User: What is the target, and where does the binder sit?

Expert: It is a MaoC-like domain-containing protein from Alphaproteobacteria. The site is a patch of strands and neighbouring loops, mixing hydrophobic side chains, charged ones and exposed backbone.

User: Here are the sequences.

Target: MVTGERSWFDDLVVGEVQRSRTLTVDRDAMLDYARRYDPWDFHVDEAAATQSHFGGLIASGGYTISLSYILGHETMAKDGKPWAFLGGFDWQLKFQKPVRAGDALTLTDTILELTPSRKGGRGIVKFRREMWNQAGEVVLSIDIVGLVASRG

Starting 89-residue minibinder: SKENNKKAYELILELVKIVEKSSDPKIQKSVKYIEKQLKESYEKTPDKPDFSSHLKTYLYILINLAKKGGLENSKTKELYQKALKILES

Predicted complex (target, then binder):
């Protein structure tokens, strides 16, 4: 059971944007993810990565997506109240720039579309998630479709 | 580029003016928020590397709001296509 106040579907407005804190990419966590789940040479072996077209180690795409999930707990909110989120079911991802240890990443979620349920009780939210680096560049973009509960 | 961002921004503001004529209060609320965000972002940092990503997102939202509000016509389609072409160049 979730306690505390919520932002309900009816509280959301198309075009609204929320921004997270900034997170620094931890080298050890990045490497631990890659060794466990995605052990391409350019993710796990600094010498091989340096010789690759990346010129150095880069984060697994999956790790960067996971970082967007933790920051998303701050951006899937309005006025300090988490969305009454019921889960997402469609993601469209674009990996736009490499992510490296030491990068300072900030997330934004922008509401693109709101579609009320015909029966009530919930609505469909489409939002654009963007991960920004310290240079103001978008490194990852995800268009997410999910459900948010309506107020009681 | 800064020049391209300025050109796209001006086209997007023309689209805002069309969409804000909607009688739908939800669309009006969205458009007022979007206009404020666009102007504040443009005044602050029009030359940031990915200011165009901001513009693309709001361009997408505005054309969909125009469609939902029954305001889509040859002018809105023209503004959309011109701005998108600049932002993707």
């Amino acid at each position: 059971m979730v306690t505390g106040e919520r932002s309900w579907f009816d509280d959301l407005v198309v075009g609204e944007v929320q921004r997270s804190r900034t997170l620094t990419v931890d080298r050890d966590a990045m490497l631990d993810y890659a060794r466990r789940y995605d052990p391409w040479d350019f993710h796990v072996d600094e010498a091989a990565a340096t010789q690759s077209h990346f010129g150095g180690l880069i984060a697994s795409g999956g790790y960067t997506i996971s970082l967007s999930y933790i920051l998303g707990h701050e951006t899937m909110a309005k006025d300090g109240k988490p969305w009454a989120f019921l889960g997402g079911f469609d993601w469209q991802l674009k990996f736009q720039k490499p992510v490296r240890a030491g990068d300072a990443l900030t997330l934004t979620d922008t509401i693109l579309e709101l579609t009320p349920s015909r029966k009530g009780g919930r609505g469909i939210v489409k939002f654009r998630r963007e991960m920004w680096n310290q240079a103001g560049e978008v490194v990852l973009s995800i268009d997410i479709v999910g459900l948010v509960a309506s107020r009681g | 580029s800064k020049e391209n961002n300025k050109k796209a921004y001006e086209l997007i503001l023309e689209l805002v003016k069309i969409v804000e004529k909607s009688s739908d209060p939800k669309i009006q609320k969205s458009v007022k928020y979007i206009e404020k965000q666009l102007k504040e972002s443009y005044e602050k940092t029009p030359d940031k590397p990915d200011f165009s990503s901001h513009l693309k997102t709001y361009l997408y939202i505005l054309i969909n709001l125009a469609k939902k509000g029954g305001l889509e016509n040859s002018k809105t389609k023209e503004l959309y296509q011109k701005a998108l072409k600049i932002l993707e160049s």

How do they meet?

Expert: Binder helix 2 lies along target Val13 to Val17. Helix 3 crosses target Leu112, Arg128 and Trp132, and the loop before it reaches target Val138. All structures and binding effects here are computed, not measured.

User: The starting binder is the current lead. What about p.Ser30Val + p.Ser53Tyr? These serines hydrogen-bond to the target's Val14 backbone and Glu130, respectively.

Expert: Predicted affinity is much lower. Val30 still touches target Val14, and Tyr53 lies against target Trp132 and Val138, but both hydrogen bonds disappear. Packing apparently cannot replace them.

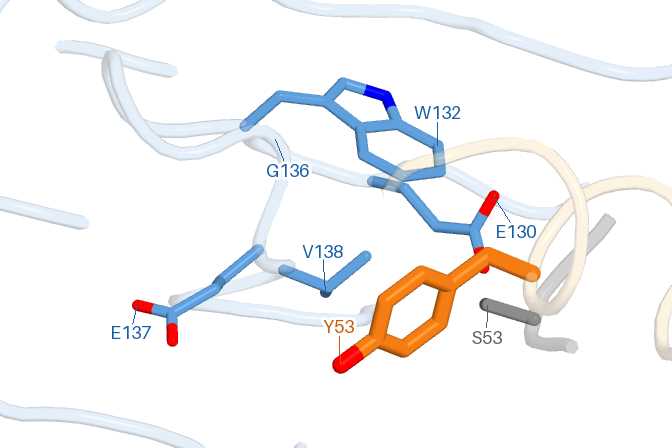
Binder p.Ser53Tyr near target Glu130, Trp132 and Val138, with the old side chain gray, the new orange and target residues blue. In every panel, a dashed line is a polar contact in that particular model; the discussion ignores those that don't recur across predictions.

User: And p.Ser30Leu + p.Asp50Leu? Ser30 bonds to target Val14; Asp50 touches target Trp132 and Glu137 and bonds to the Val138 backbone.

Expert: Computed binding goes down sharply, with no reliable placement of the binder. Leucine side chains cannot hydrogen-bond, which may explain it.

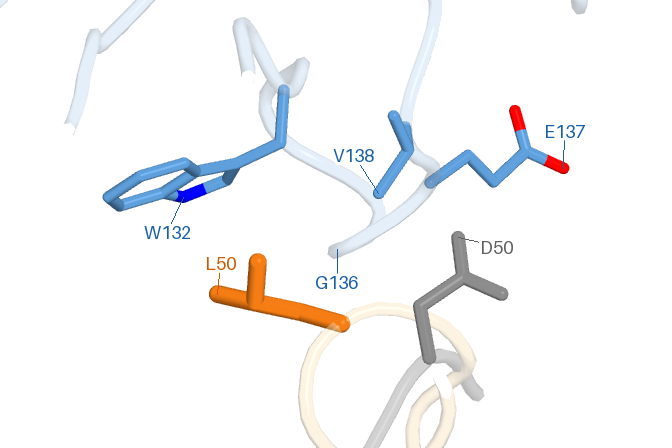
Binder p.Asp50Leu beside target Trp132 and Val138.

User: Consider p.Asp50Ala + p.Tyr58Phe + p.Leu71Phe + p.Gln81Glu. Asp50 holds target Val138, Tyr58 bonds to the target's Gly15 backbone, and the others lack lasting contacts.

Expert: This mutant is expected to be a much weaker binder. Ala50 makes a backbone bond with target Gly136, and Phe58 touches target Gly15 and Val17. Both original hydrogen bonds go, but no single mutation can be blamed.

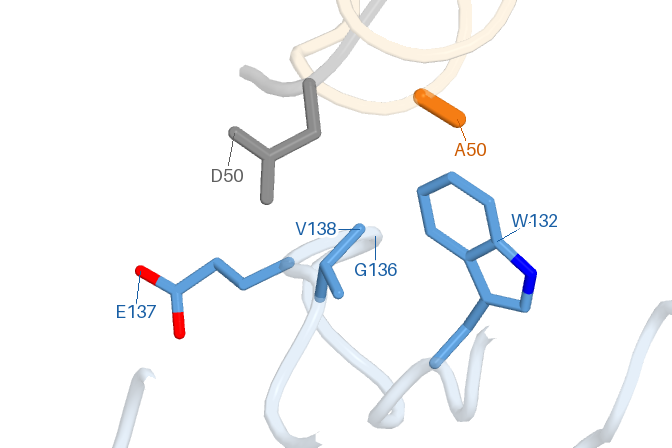
Binder p.Asp50Ala near target Trp132 and Gly136.

User: What about p.Tyr33Phe + p.Asp50Gly? Tyr33 covers target Gly15 to Val17, bonding to the Val17 backbone; Asp50 bonds to target Val138.

Expert: Predicted affinity is about the same, so the current lead stays. Phe33 retains target Gly15 and Glu16, while Gly50's backbone bonds to target Gly136 and binder Lys48 touches it, perhaps offsetting the lost bonds.

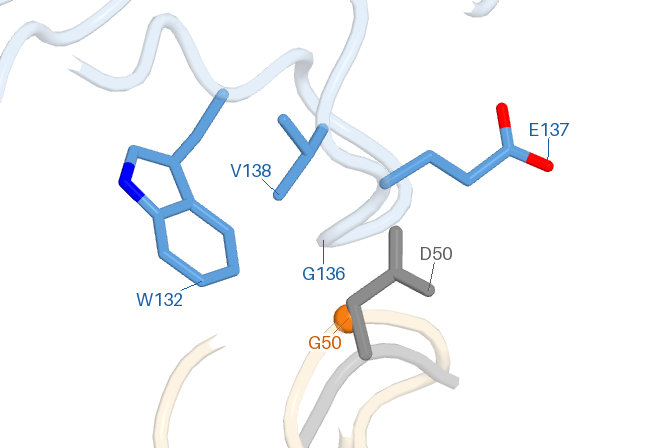
Binder p.Asp50Gly beside target Gly136 and Val138.

User: And p.Tyr33Lys + p.Tyr58Val + p.Ile61Leu + p.Lys68Phe? The tyrosines meet target Gly15, Ile61 touches target Leu112, and Lys68 grazes target Leu114.

Expert: The modelled interaction gets far weaker, and the binding position becomes uncertain. Removing both rings may leave the strand poorly covered.

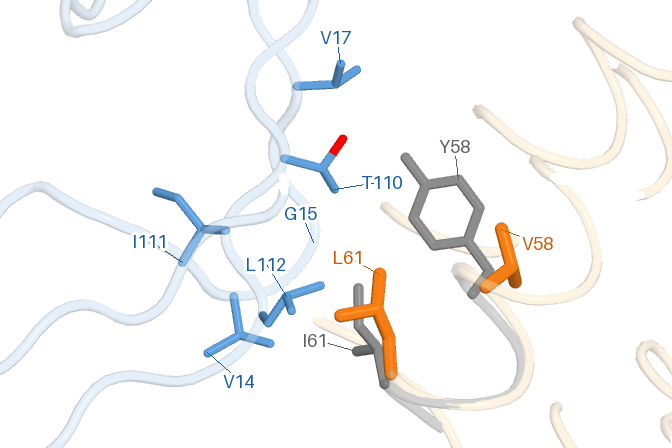
Binder p.Ile61Leu + p.Tyr58Val, overlaid on the earlier pose, near target Gly15 and Leu112.

User: How about p.Tyr60Trp + p.Lys68Asp? Tyr60 rests on target Leu112 and bonds to Glu113 and Lys126; Lys68 brushes target Leu114.

Expert: Computed binding is essentially unchanged, and the current lead stays. Trp60 keeps target Leu112 without those bonds, suggesting they are dispensable. Asp68 has no stable partner, and binder Asp50 switches from target Val138 to Gly136.

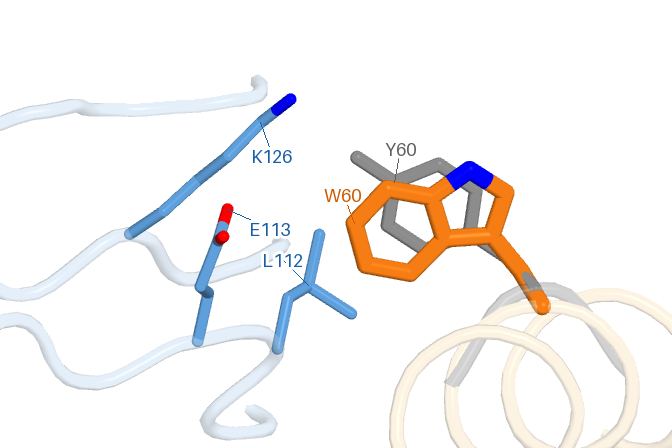
Binder p.Tyr60Trp with target Leu112, Glu113 and Lys126.

User: What of p.Lys29Phe + p.Ser30Lys, where the originals touch target Val13 and Val14, respectively?

Expert: Predicted affinity is far lower, without a dependable pose. Lysine may be too long for serine's close approach to the backbone.

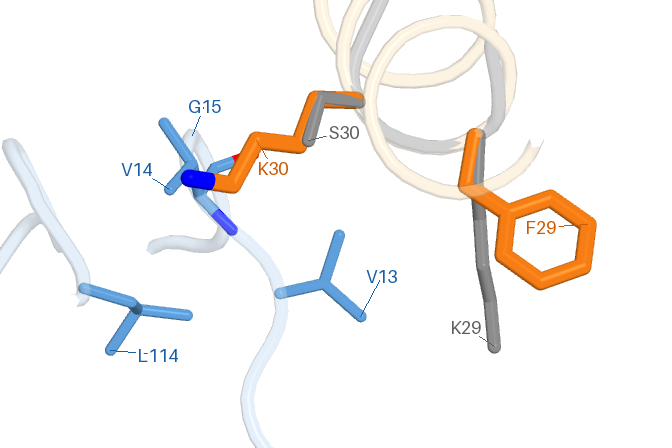
Binder p.Ser30Lys + p.Lys29Phe, overlaid on the earlier pose, near target Val13 and Val14.

User: Take p.Lys29His + p.Thr57Arg + p.Tyr60Phe + p.Lys68Glu. Thr57 touches target Thr110 and bonds to Arg128; the others meet target Val13, Leu112 and, faintly, Leu114.

Expert: The modelled interaction gets much weaker, with no trustworthy arrangement. One possible cause is repulsion between Arg57 and target Arg128.

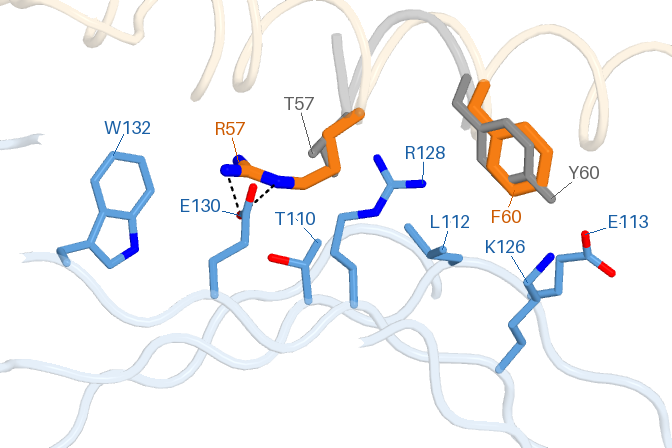
Binder p.Thr57Arg + p.Tyr60Phe near target Leu112 and Arg128.

User: And p.Ser30His + p.Ile34Met? Ser30 bonds to target Val14, and Ile34 lies against target Gly15.

Expert: Computed binding goes down steeply, and the pose is unresolved. A ring at position 30 could crowd the target strand.

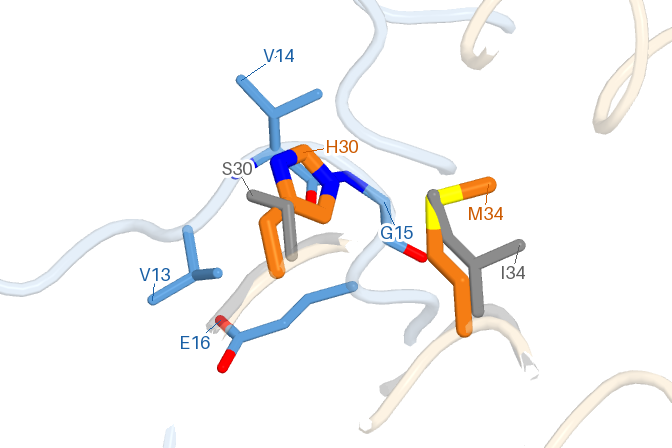
Binder p.Ser30His + p.Ile34Met, overlaid on the earlier pose, beside target Val14 and Gly15.

User: What about p.Lys29Gly + p.Ser30Lys + p.Tyr33Leu + p.Pro49Arg? The first three line target Val13 to Val17; Pro49 skims target Ala135 to Glu137.

Expert: It is expected to be a far weaker binder, with no convincing placement. Losing Ser30 may contribute, and glycine can destabilize a helix.

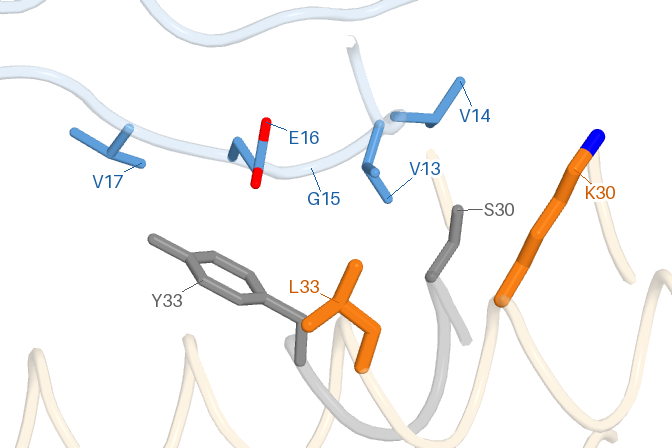
Binder p.Tyr33Leu + p.Ser30Lys along target Val13 to Val17.

User: And p.Lys29Leu + p.Asp50Leu + p.Ser53Thr + p.Ile61Met? The originals contact target Val13, Val138, Glu130 and Leu112, respectively.

Expert: Predicted affinity is lower. The binder shifts, with its Lys26 bonding to the backbone of target Asp10 and Leu12. Leu29, Leu50 and Met61 find hydrophobic contacts, but lost bonds to target Val17, Glu130 and Val138 probably outweigh them.

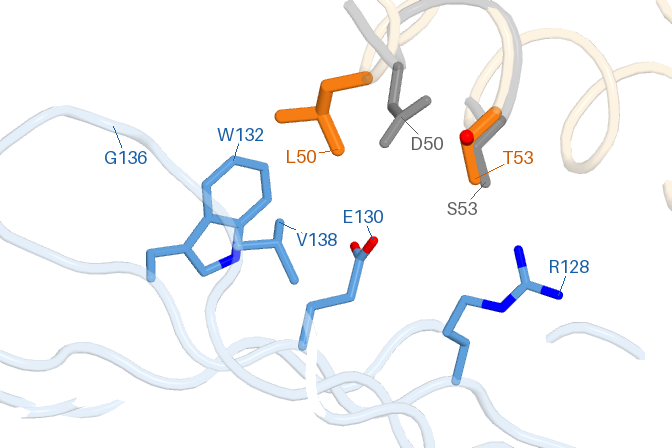
Binder p.Asp50Leu + p.Ser53Thr near target Glu130 and Val138, with the old binder overlaid on the new pose.

User: Consider p.Lys29Tyr + p.Tyr58Met + p.Tyr60Leu + p.Asn64Asp. These touch target Val13, Gly15, Leu112 and, lightly, Glu113.

Expert: The modelled interaction gets much weaker. Tyr29 keeps target Val13, but Met58 and Leu60 hardly reach the surface. A new salt bridge from binder Lys68 to target Glu113 seemingly cannot replace the rings.

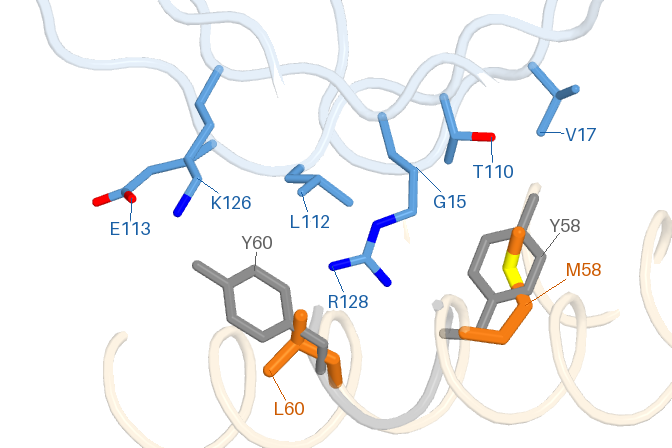
Binder p.Tyr58Met + p.Tyr60Leu near target Gly15 and Leu112.

User: How about p.Tyr33Val + p.Gln37Asn + p.Thr45Met + p.Ser53Gln? Tyr33 bonds to target Val17, Gln37 grazes it, Thr45 has no lasting contact, and Ser53 bonds to target Glu130.

Expert: Computed binding goes up, making this the current lead. Gln53 bonds to target Gln96 and Glu130 and touches Val138. Asn37 bonds to the target's Gly15 backbone as binder Tyr58 lets go. Val33 touches target Glu16, Met45 makes no steady contact, and binder Asp50 adds a bond to target Gly136. The amides plausibly help, though neither is tested alone.

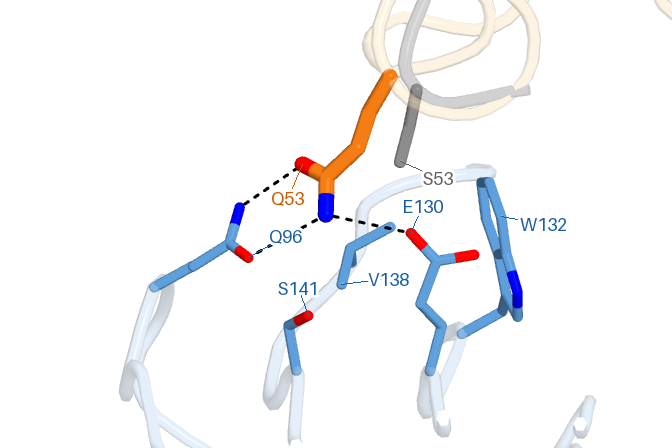
Binder p.Ser53Gln with target Gln96, Glu130 and Val138.

User: From there, what about p.Lys29Glu + p.Lys48Arg + p.Tyr58Leu + p.Leu65Phe? The lysines touch target Val13 and Gly136; Tyr58 brushes target Gly15 and Val17, and Leu65 target Val14.

Expert: Predicted affinity is much lower. Glu29 keeps target Val13, Arg48 moves to target Trp132, and Phe65 meets target Val14. Leu58 loses contact, as does binder Pro49 with target Gly136, possibly loosening the fit.

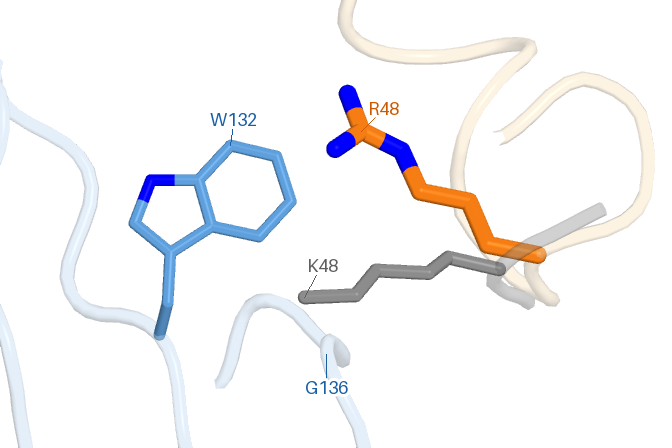
Binder p.Lys48Arg near target Trp132 and Gly136.

User: And p.Pro49Glu + p.Gln53Asn + p.Tyr60Phe + p.Ile61Leu? Pro49 touches target Gly136 and Glu137, Gln53 bridges target Gln96 and Glu130, and the others cover target Leu112, with Tyr60 also bonding to Glu113.

Expert: The modelled interaction gets far weaker. Phe60 and Leu61 retain target Leu112, but the Glu113 bond goes and Glu49 loses contact. Asn53 only grazes target Gln96, likely too short to bridge.

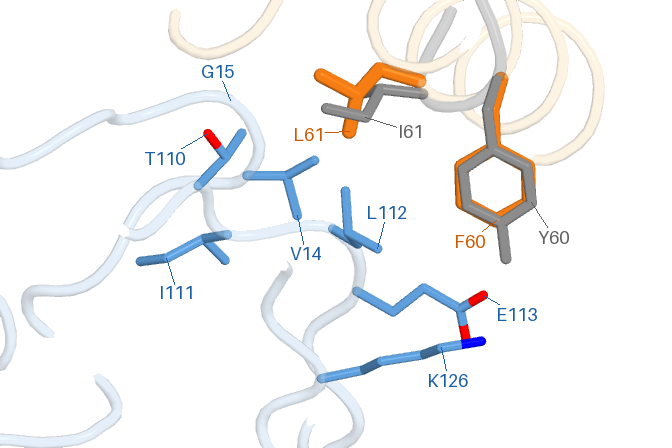
Binder p.Ile61Leu + p.Tyr60Phe around target Leu112 and Glu113.

User: What of p.His54Tyr + p.Tyr58Phe? His54 just brushes target Trp132, and Tyr58 target Gly15 and Val17.

Expert: This is expected to be a stronger binder and becomes the current lead. Tyr54 settles against target Trp132, and Phe58 against target Val17. Both probably bury more hydrophobic surface, and Tyr58's hydroxyl no longer had a bond to lose.

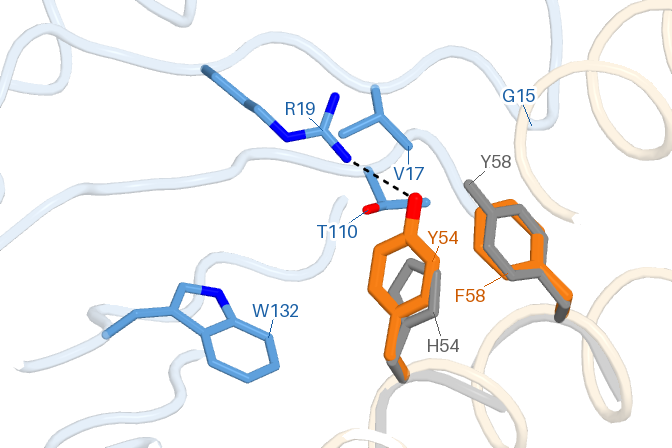
Binder p.Tyr58Phe + p.His54Tyr near target Val17 and Trp132.

User: And p.Lys48Glu + p.Tyr54His + p.Phe58Leu + p.Tyr60Trp? These rest on target Gly136, Trp132, Val17 and Leu112, respectively.

Expert: Computed binding goes down. Glu48 and Trp60 keep those partners, but His54 scarcely reaches target Trp132, Leu58 loses contact, and binder Asn37 releases target Gly15. This suggests the larger rings at 54 and 58 matter.

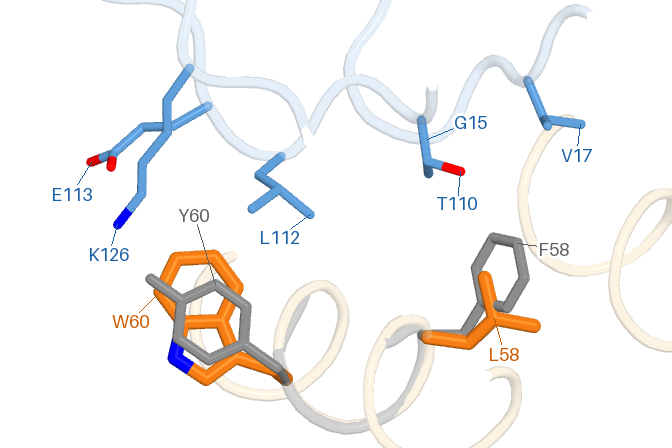
Binder p.Tyr60Trp + p.Phe58Leu near target Val17 and Leu112.

User: How about p.Pro49Val + p.Asp50Ser? Together they hold target Gly136 to Val138.

Expert: Predicted affinity is lower. Ser50 bonds to the target's Gly136 backbone and touches Trp132, but releases Val138, and Val49 loses contact. Proline's rigidity may help position this loop.

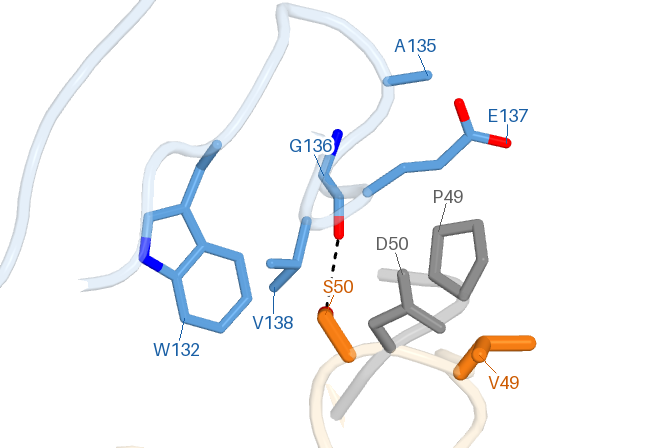
Binder p.Pro49Val + p.Asp50Ser beside target Gly136 to Val138.

User: Which design is best overall?

Expert: The current lead, with higher predicted affinity than the start, carries p.Tyr33Val + p.Gln37Asn + p.Thr45Met + p.Ser53Gln + p.His54Tyr + p.Tyr58Phe.

Its sequence: SKENNKKAYELILELVKIVEKSSDPKIQKSVKVIEKNLKESYEKMPDKPDFSQYLKTFLYILINLAKKGGLENSKTKELYQKALKILES

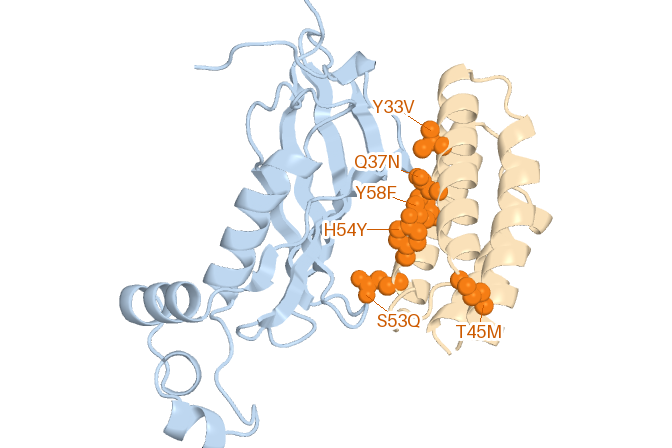
The final complex, with the target pale blue, the binder pale orange and changed side chains as orange spheres.

User: What does this target want from a binder?

Expert: The predictions favor polar groups that reach its exposed backbone: small Ser30 at target Val14, Asn37 at target Gly15, and Asp50, beside Pro49, at target Gly136 to Val138. They also favor a long amide at binder position 53, bridging target Gln96 and Glu130, and retain Thr57 at target Arg128.

For packing, they favor aromatic Tyr54 on target Trp132, Phe58 on target Val17, and a large ring at 60 alongside Ile61 on target Leu112. Binder position 33 can be small in this setting.

They suggest avoiding larger or hydrophobic replacements for Ser30, aliphatic residues at 58, a shortened amide at 53, arginine at 57 and loss of Pro49. Every mutant combines mutations, so each preference remains an inference.